# A helical minibinder against a bacterial HIT domain

The starting design was a helical minibinder of 83 residues, modelled with its first helix lying across a bacterial HIT domain-containing protein.

Target sequence: MDCIFCKIASGEIKSSFVGENDWFVAFDDINPVAPTHVLVVPRKHMKSLEELAKYDTECMRSFFELVEQIVELKGIKTSGYRLIVNQGSDSGQEVEHLHFHVLGGRKLGRLG

Starting binder: GGDDDEDDAASAEEMRLALSALFAYVQGLAEKNGLTRAELKEEVDELFDDEDVRKFFSKTLSEEEYERQREKFLKKVLERLAR

Predicted starting complex, target first:
């Protein structure tokens, strides 16, 4: 309820998304760390991958379809991209609203 | 709670995600309605005067820091969305 992402993701606040579907919205990071840096956020307030995993296969499919749409639109399908989710303190997670990063458009740094 | 970690966890990541979402919102309004610079300013001010937005950021930012963030945000809006 008090989550600003829920207000935007619910569609009551109409936004300019890079892409969207019934389950997810995607928008550019305001301070990108790569030429392509897109955030993918579920419309429902979900705190973790475990919560997302409880939804049906349509939800799962829609997530990957949106990622495919993003990388196609951004022209990084062939050059390569990294899909990142941070969960738990060791990952550096600092936000309890589940979100994913799509990074690309340059040589990316090391994992870990 | 009495756990200071939430106050200290007012992280650049949390603000970055929130600001990115707010920017996408204003961009949508501008694209749909063809807003002027004055109208963009009004939308940003309404957004930053929204009680839920203010409450979210007040966990981390002082009033002075919040107003600086509003000014930074407005500058980006005008640079990227005006004209």

Along that helix, the binder's Leu17 and Ala21 sat against the target's Phe5, and its Ser20, Ala21 and Ala24 against Phe27. Toward the N-terminal end, binder Glu13 hydrogen-bonded to target His99 and Arg16 formed a salt bridge with target Asp29. The binder's Leu19, Phe23, Phe73 and Lys76 gathered around the target's Ile30, while on the other flank binder Asp50 and Asp52 paired with target Lys7.

Nothing here was measured: the structures were predicted, and the effect of each mutation was judged from how the computed interface rated. Each candidate was made from the working design, the best up to that point, and compared with it.

## The flanks at target Ile30 and Ile13

K76D was likely neutral for binding, by prediction. In helix 4, Lys76 had lain against the target's Ile30 and hydrogen-bonded to Asn31. The shorter aspartate only grazed Ile30 and gave up that bond, while binder Glu13 gained a backbone hydrogen bond to target Glu94. The lysine's contacts seemed dispensable, but the working design stayed as it was.

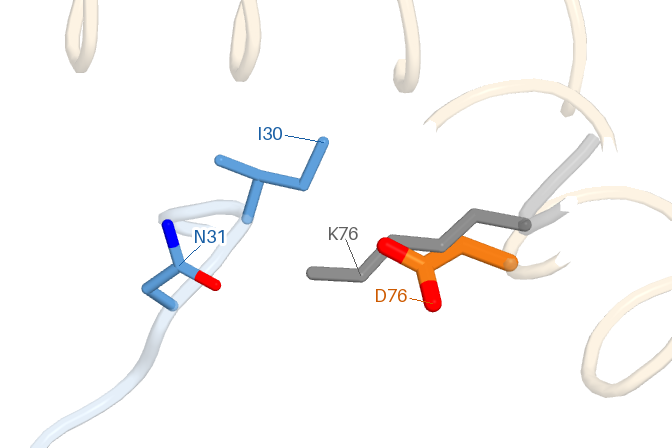
K76D beside target Ile30 and Asn31, with the old side chain in gray, the new one in orange and target residues in blue. Dashes in these pictures mark polar contacts in a single prediction; the description keeps to bonds found in a majority of the models.

The Y25Q and L29W double mutant, honestly, looked like a wash in the model. Both positions lay in helix 1. Glutamine rested on the target's Ile13 as the tyrosine had, and tryptophan merely brushed Ile13 and Lys14, where leucine had brushed Lys14. Binder Glu13 also came close to the like-charged target Glu94. This edge appeared to tolerate quite different side chains, and neither mutation was kept.

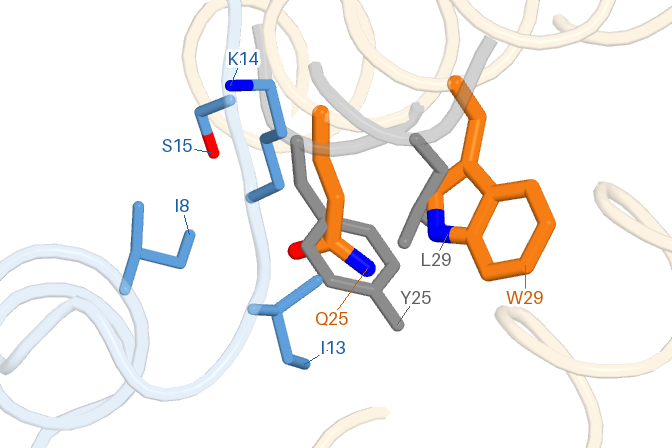
Y25Q and L29W with target Ile8, Ile13, Lys14 and Ser15.

As for S11E with F23M, the pair was predicted to bind more tightly and became the working design. Ser11 had touched the target's Glu94, whereas glutamate found no lasting partner. Methionine took over the phenylalanine's place against Ile30, offering a more flexible hydrophobic surface. Binder Glu13 gained contact with target Gln93, while Leu17 came off Val95 and Ala18 off Phe5. Helix 1 may have settled differently, but neither mutation could be credited alone.

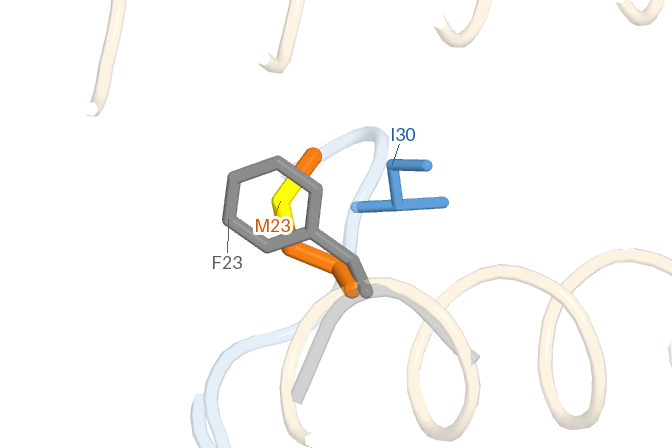
F23M next to target Ile30.

## The hydrophobic patch and its borders

L17M with A21V was likely detrimental to predicted binding. Leu17 had been lying on the target's Phe5, Phe27 and His99, and Ala21 on Phe5, Ile8 and Phe27. The mutant could not be placed on the target with confidence, so there were no new contacts to read. A branched valine could plausibly crowd the alanine's space, though the methionine might equally have been responsible.

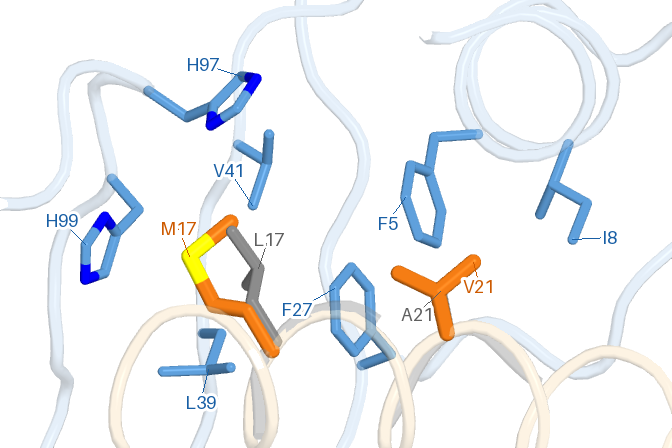
L17M and A21V among target residues including Phe5, Ile8, Phe27 and His99.

E13S looked like a step backward in the computed complex. Glu13 had reached along the target's Gln93 and Val95 to hydrogen-bond with His99, and serine kept just a glancing touch on Val95. The site probably needed a polar group on a side chain long enough to reach the histidine.

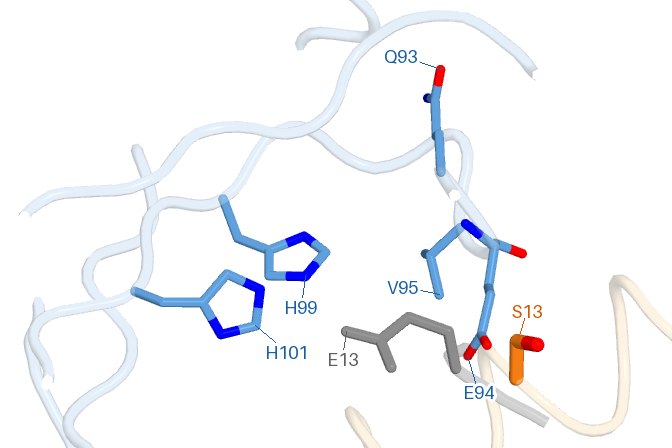
E13S with target Gln93, Glu94, Val95, His99 and His101.

With F56E, the binder was expected to hold the target more tightly, and the mutation was carried forward. Phe56, in helix 3, had hardly reached the target's Cys3, whereas glutamate settled against it. Binder Leu17 also picked up target His97. A flexible polar side chain may have suited this margin better than a poorly engaged ring, although no new hydrogen bond or salt bridge explained the gain.

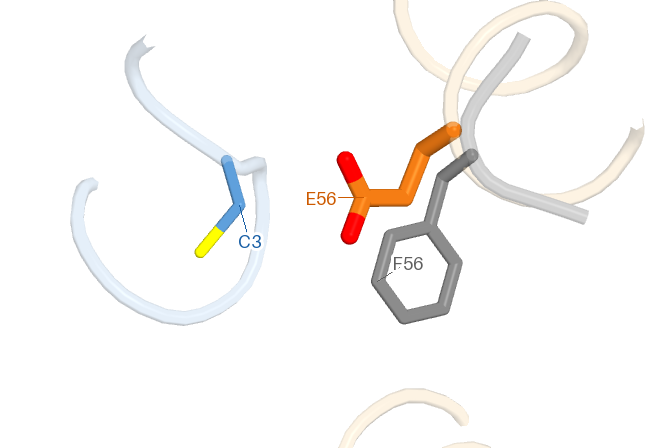
F56E beside target Cys3.

A21L was predicted to be detrimental relative to this new working design. Leucine met the same target residues as alanine, Phe5, Ile8 and Phe27, but the binder lost contacts on either side: Glu13 with target Gln93, Leu17 with His97 and Leu22 with Ile4. The larger side chain probably propped the helix away from the surface. Even on a hydrophobic patch, extra bulk needs somewhere to go.

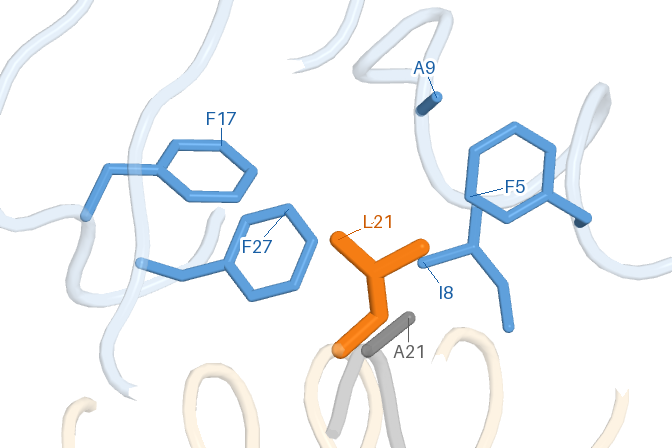
A21L with target Phe5, Ile8, Ala9, Phe17 and Phe27.

## The start of helix 1

The A10G mutant looked like a setback for modelled binding. Ala10 had skimmed the target's Glu94 and Val95, and glycine made no persistent contact. Binder Glu13 gained packing against target His99 but left Gln93, and Leu17 left His97. Glycine favors helices much less than alanine does, so it may have loosened the turn leading into Glu13.

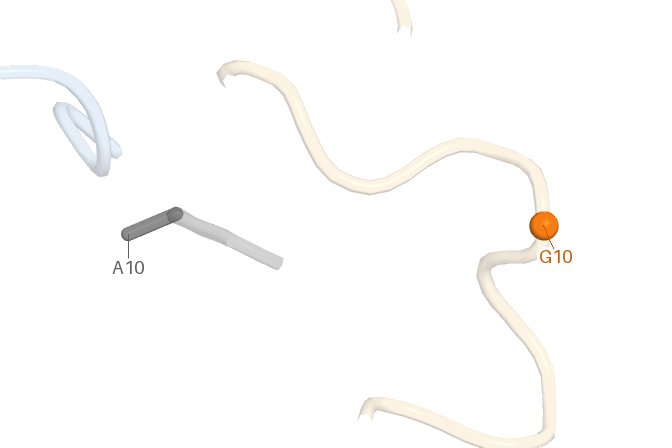
A10G, with the old binder laid onto the new pose and no target residue near enough to draw.

For A9P, next door, the prediction was looser binding. The alanine's faint contact with target Gly92 disappeared. Binder Leu17 regained Val95 but lost His97, and Glu13 again lost Gln93. Proline is often tolerated at the start of a helix, but here its constrained backbone may have altered the approach to the target's loop.

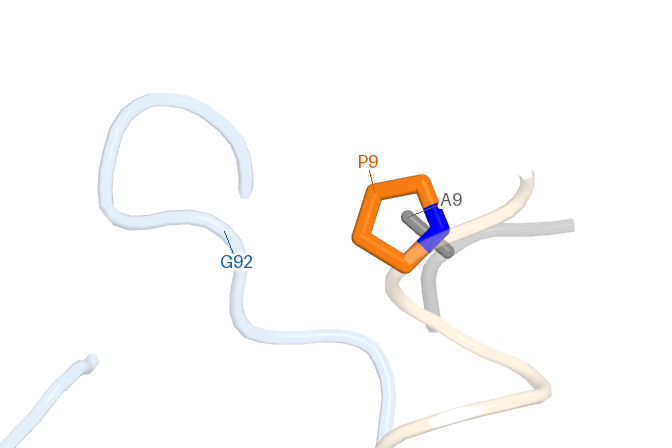
A9P near target Gly92.

## Around target Ser16 and Lys7, and the supporting helices

T60Y was expected to be neutral for binding and was not retained. Neither threonine nor tyrosine at this helix 3 position engaged the target consistently, so the added ring apparently had nothing to work with.

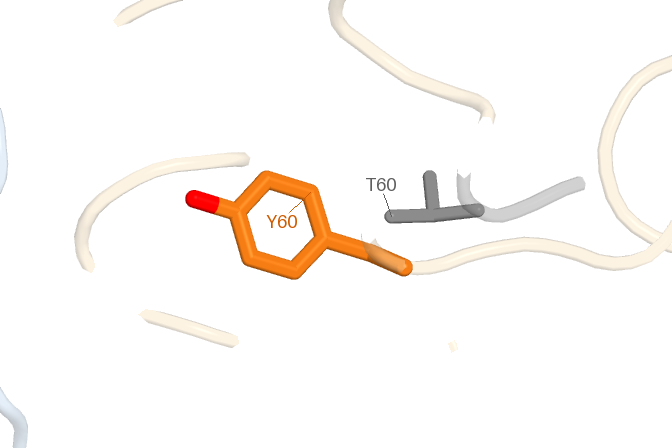
T60Y, with no target residue close enough to be drawn.

Q27L, frankly, looked like a large step backward in the prediction. Gln27, farther along helix 1, had rested on the target's Ser16, and leucine failed to hold that contact. The changes ran back along the helix: binder Leu17 lost target Phe27 and His97 while gaining Val95, and Glu13 lost Gln93. A long polar side chain presumably suited the serine better than a branched hydrocarbon and helped keep the helix seated.

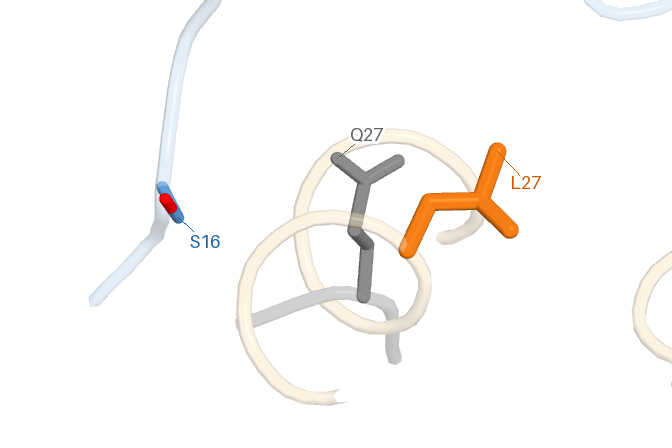
Q27L next to target Ser16.

Regarding A10G with D50R, the pair was predicted to bind about as well as the working design, and was set aside. Gly10 only brushed target Glu94, and binder Glu13 lost Gln93. Asp50, in a binder loop, no longer had a stable contact by this stage; arginine there brought a positive charge near the target's Lys7. Since A10G alone had been unfavorable, D50R may have offset it, though that pairing of like charges did not explain how.

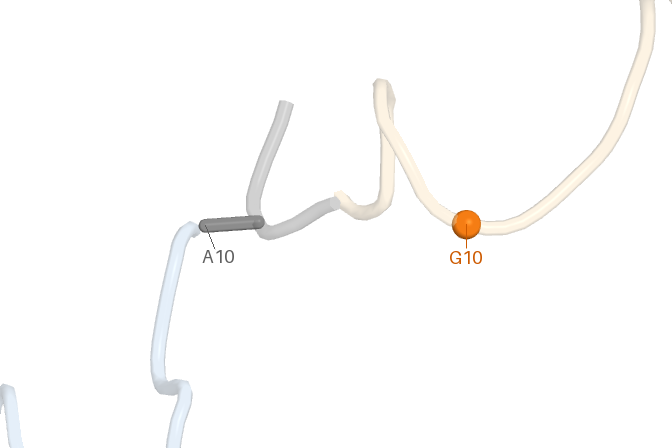
A10G in the candidate that also carried D50R, with the old binder laid onto the new pose and no target residue within drawing range.

A10G with R80W was likely detrimental, according to the model. Gly10 again just grazed target Glu94. Arg80, in helix 4, had been hydrogen-bonding to the backbone of target Ile30, and tryptophan offered no steady replacement. Binder Glu13 lost Gln93, and Leu17 lost Phe27 and His97. Because A10G had been costly by itself, the tryptophan's share was unclear.

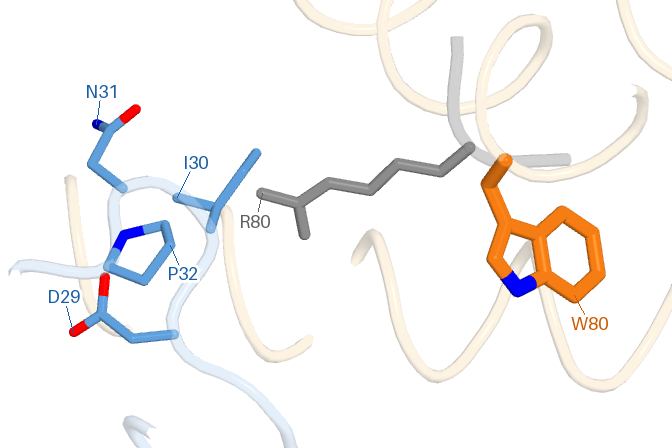
R80W with target Asp29, Ile30, Asn31 and Pro32.

S58A looked like an even trade in the prediction and was not adopted. This helix 3 position had no regular contact with the target before or after, which fitted the lack of effect.

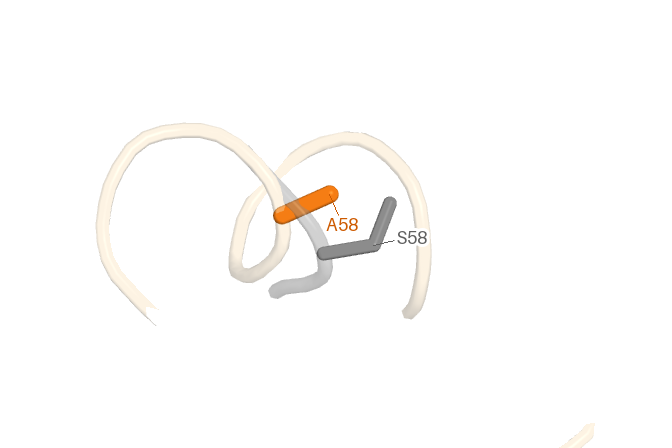
S58A, with no target residue near enough to show.

## The middle of helix 1 and its surroundings

With S20E, binding was predicted to be far looser. Ser20 had nestled against the target's Phe27, Asp29 and Ile30 and hydrogen-bonded to the Ile30 backbone. The mutant yielded no reliable binding arrangement. Glutamate was probably too large for that space, and would have brought a negative charge close to Asp29 as well.

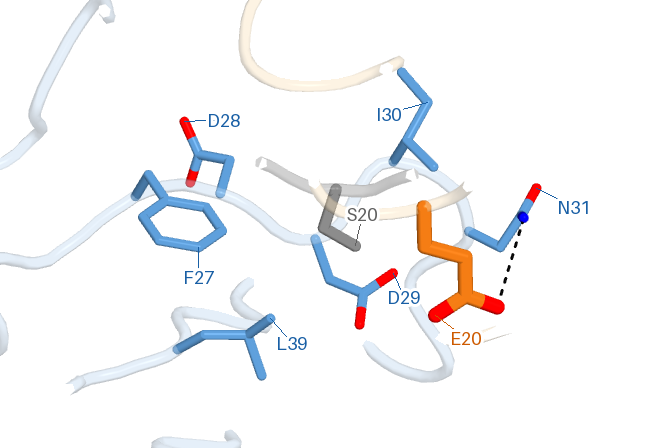
S20E among target Phe27, Asp28, Asp29, Ile30, Asn31 and Leu39.

A21L with E42R was expected to be strongly detrimental. Leu21 still lay on the target's Phe5, Ile8 and Phe27, and the earlier losses recurred: binder Glu13 from Gln93, Leu17 from His97 and Leu22 from Ile4. Binder Ala18 gained Phe5. Position 42, in helix 2, stayed out of steady contact as either residue, so the contacts did not explain why the pair fared worse than A21L alone.

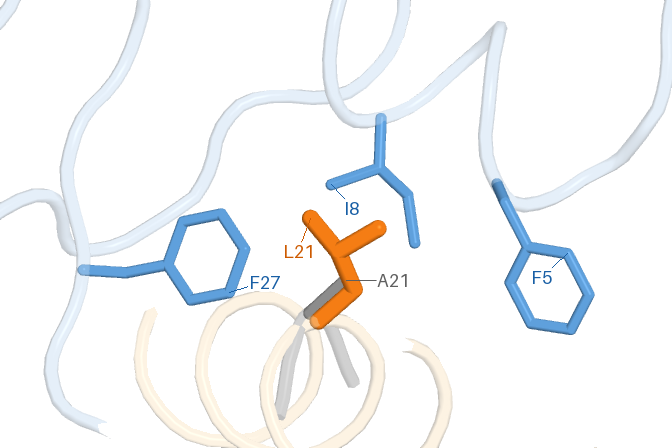
A21L in the candidate that also carried E42R, with target Phe5, Ile8 and Phe27.

The A10G and Q27K mutant looked like a step down in predicted binding. Gly10 kept only a light touch on target Glu94, and binder Glu13 lost Gln93. Lysine, unlike the earlier leucine, stayed against target Ser16. The outcome resembled that of A10G alone, suggesting that another long polar side chain might be tolerated at position 27.

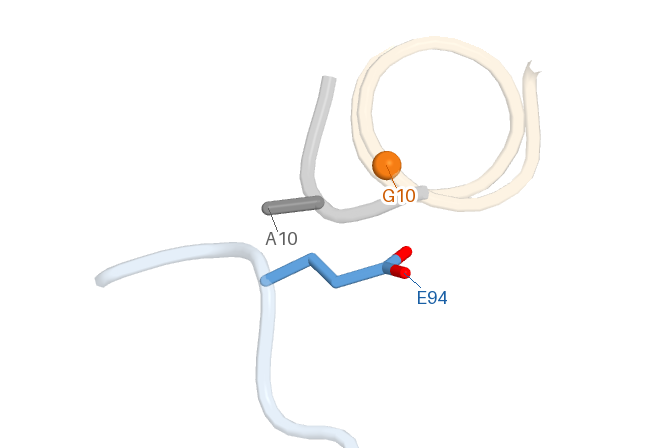
A10G in the candidate that also carried Q27K, beside target Glu94.

## Helix 4 and the loop facing target Lys7

As for R80Y, the model pointed to much looser binding. Tyrosine, like tryptophan, gave up the arginine's hydrogen bond to the target's Ile30 backbone and found no other stable contact. Binder Glu13 lost Gln93, Leu17 lost His97 and Gln27 lost Ser16, while binder Lys32 approached the like-charged target Lys14. This single mutation suggested that Arg80 helped steady the whole pose, though the contacts left open why the tryptophan candidate had suffered less.

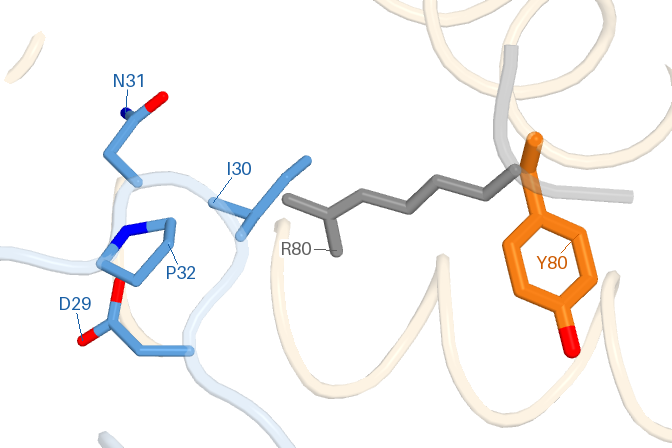
R80Y with target Asp29, Ile30, Asn31 and Pro32.

D50R with R68G was likely beneficial for predicted binding, and the pair was kept. Arg50 again sat near the target's Lys7, where the aspartate had been disengaged, and position 68 in helix 4 had no steady target contact as arginine or glycine. Binder Asp52 gained packing against target Ile4. A small rearrangement may have helped, but the mutated residues' own contacts did not account for the improvement, and neither was tested alone.

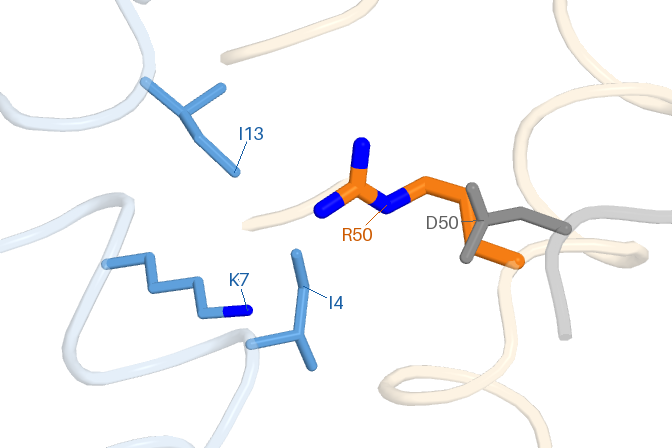
D50R with target Ile4, Lys7 and Ile13.

## The assembled interface

That candidate was the best overall, carrying S11E, F23M, D50R, F56E and R68G. It was predicted to bind far better than the starting design, with a confidently modelled interface.

Final binder: GGDDDEDDAAEAEEMRLALSALMAYVQGLAEKNGLTRAELKEEVDELFDREDVRKEFSKTLSEEEYEGQREKFLKKVLERLAR

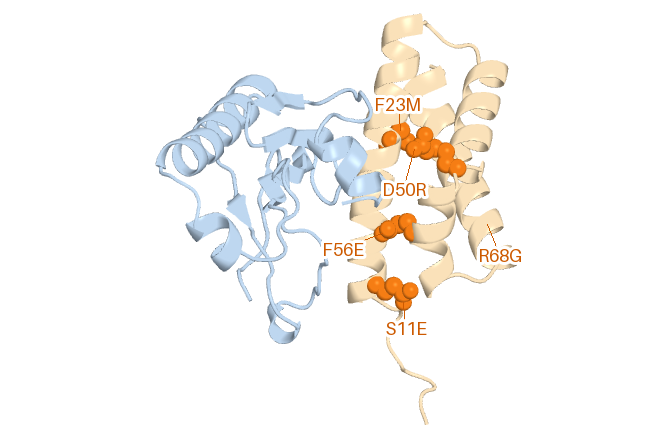
The final complex, with the target in pale blue, the binder in pale orange and the side chains that differ from the start as orange spheres.

The predictions favored a helix seated closely on the target's Phe5, Ile8 and Phe27, with leucine at binder position 17, a small alanine at 21, and a small hydrogen-bonding serine at 20 to meet the Ile30 backbone. At one end they favored the reach of Glu13, which finally hydrogen-bonded to target Gln93, His99 and His101, with alanines at 9 and 10 leading into it. At the other they favored a long polar residue at 27, facing target Ser16.

Around that core, the favored design kept Arg16 paired with target Asp29 and Asp52 with Lys7, though neither was varied. Binder Leu19, Met23 and Phe73 covered Ile30, and Leu22, Asp52, Val53 and Glu56 met Ile4, with glutamate preferred to phenylalanine at 56. Arginine was preferred to an aromatic residue at 80, although its hydrogen bond was not among the final contacts.

The predictions argued against extra bulk at 20 or 21, a short side chain at 13, leucine at 27, proline at 9 and glycine at 10. They were largely indifferent to the substitutions tried at 25, 29, 58, 60 and 76.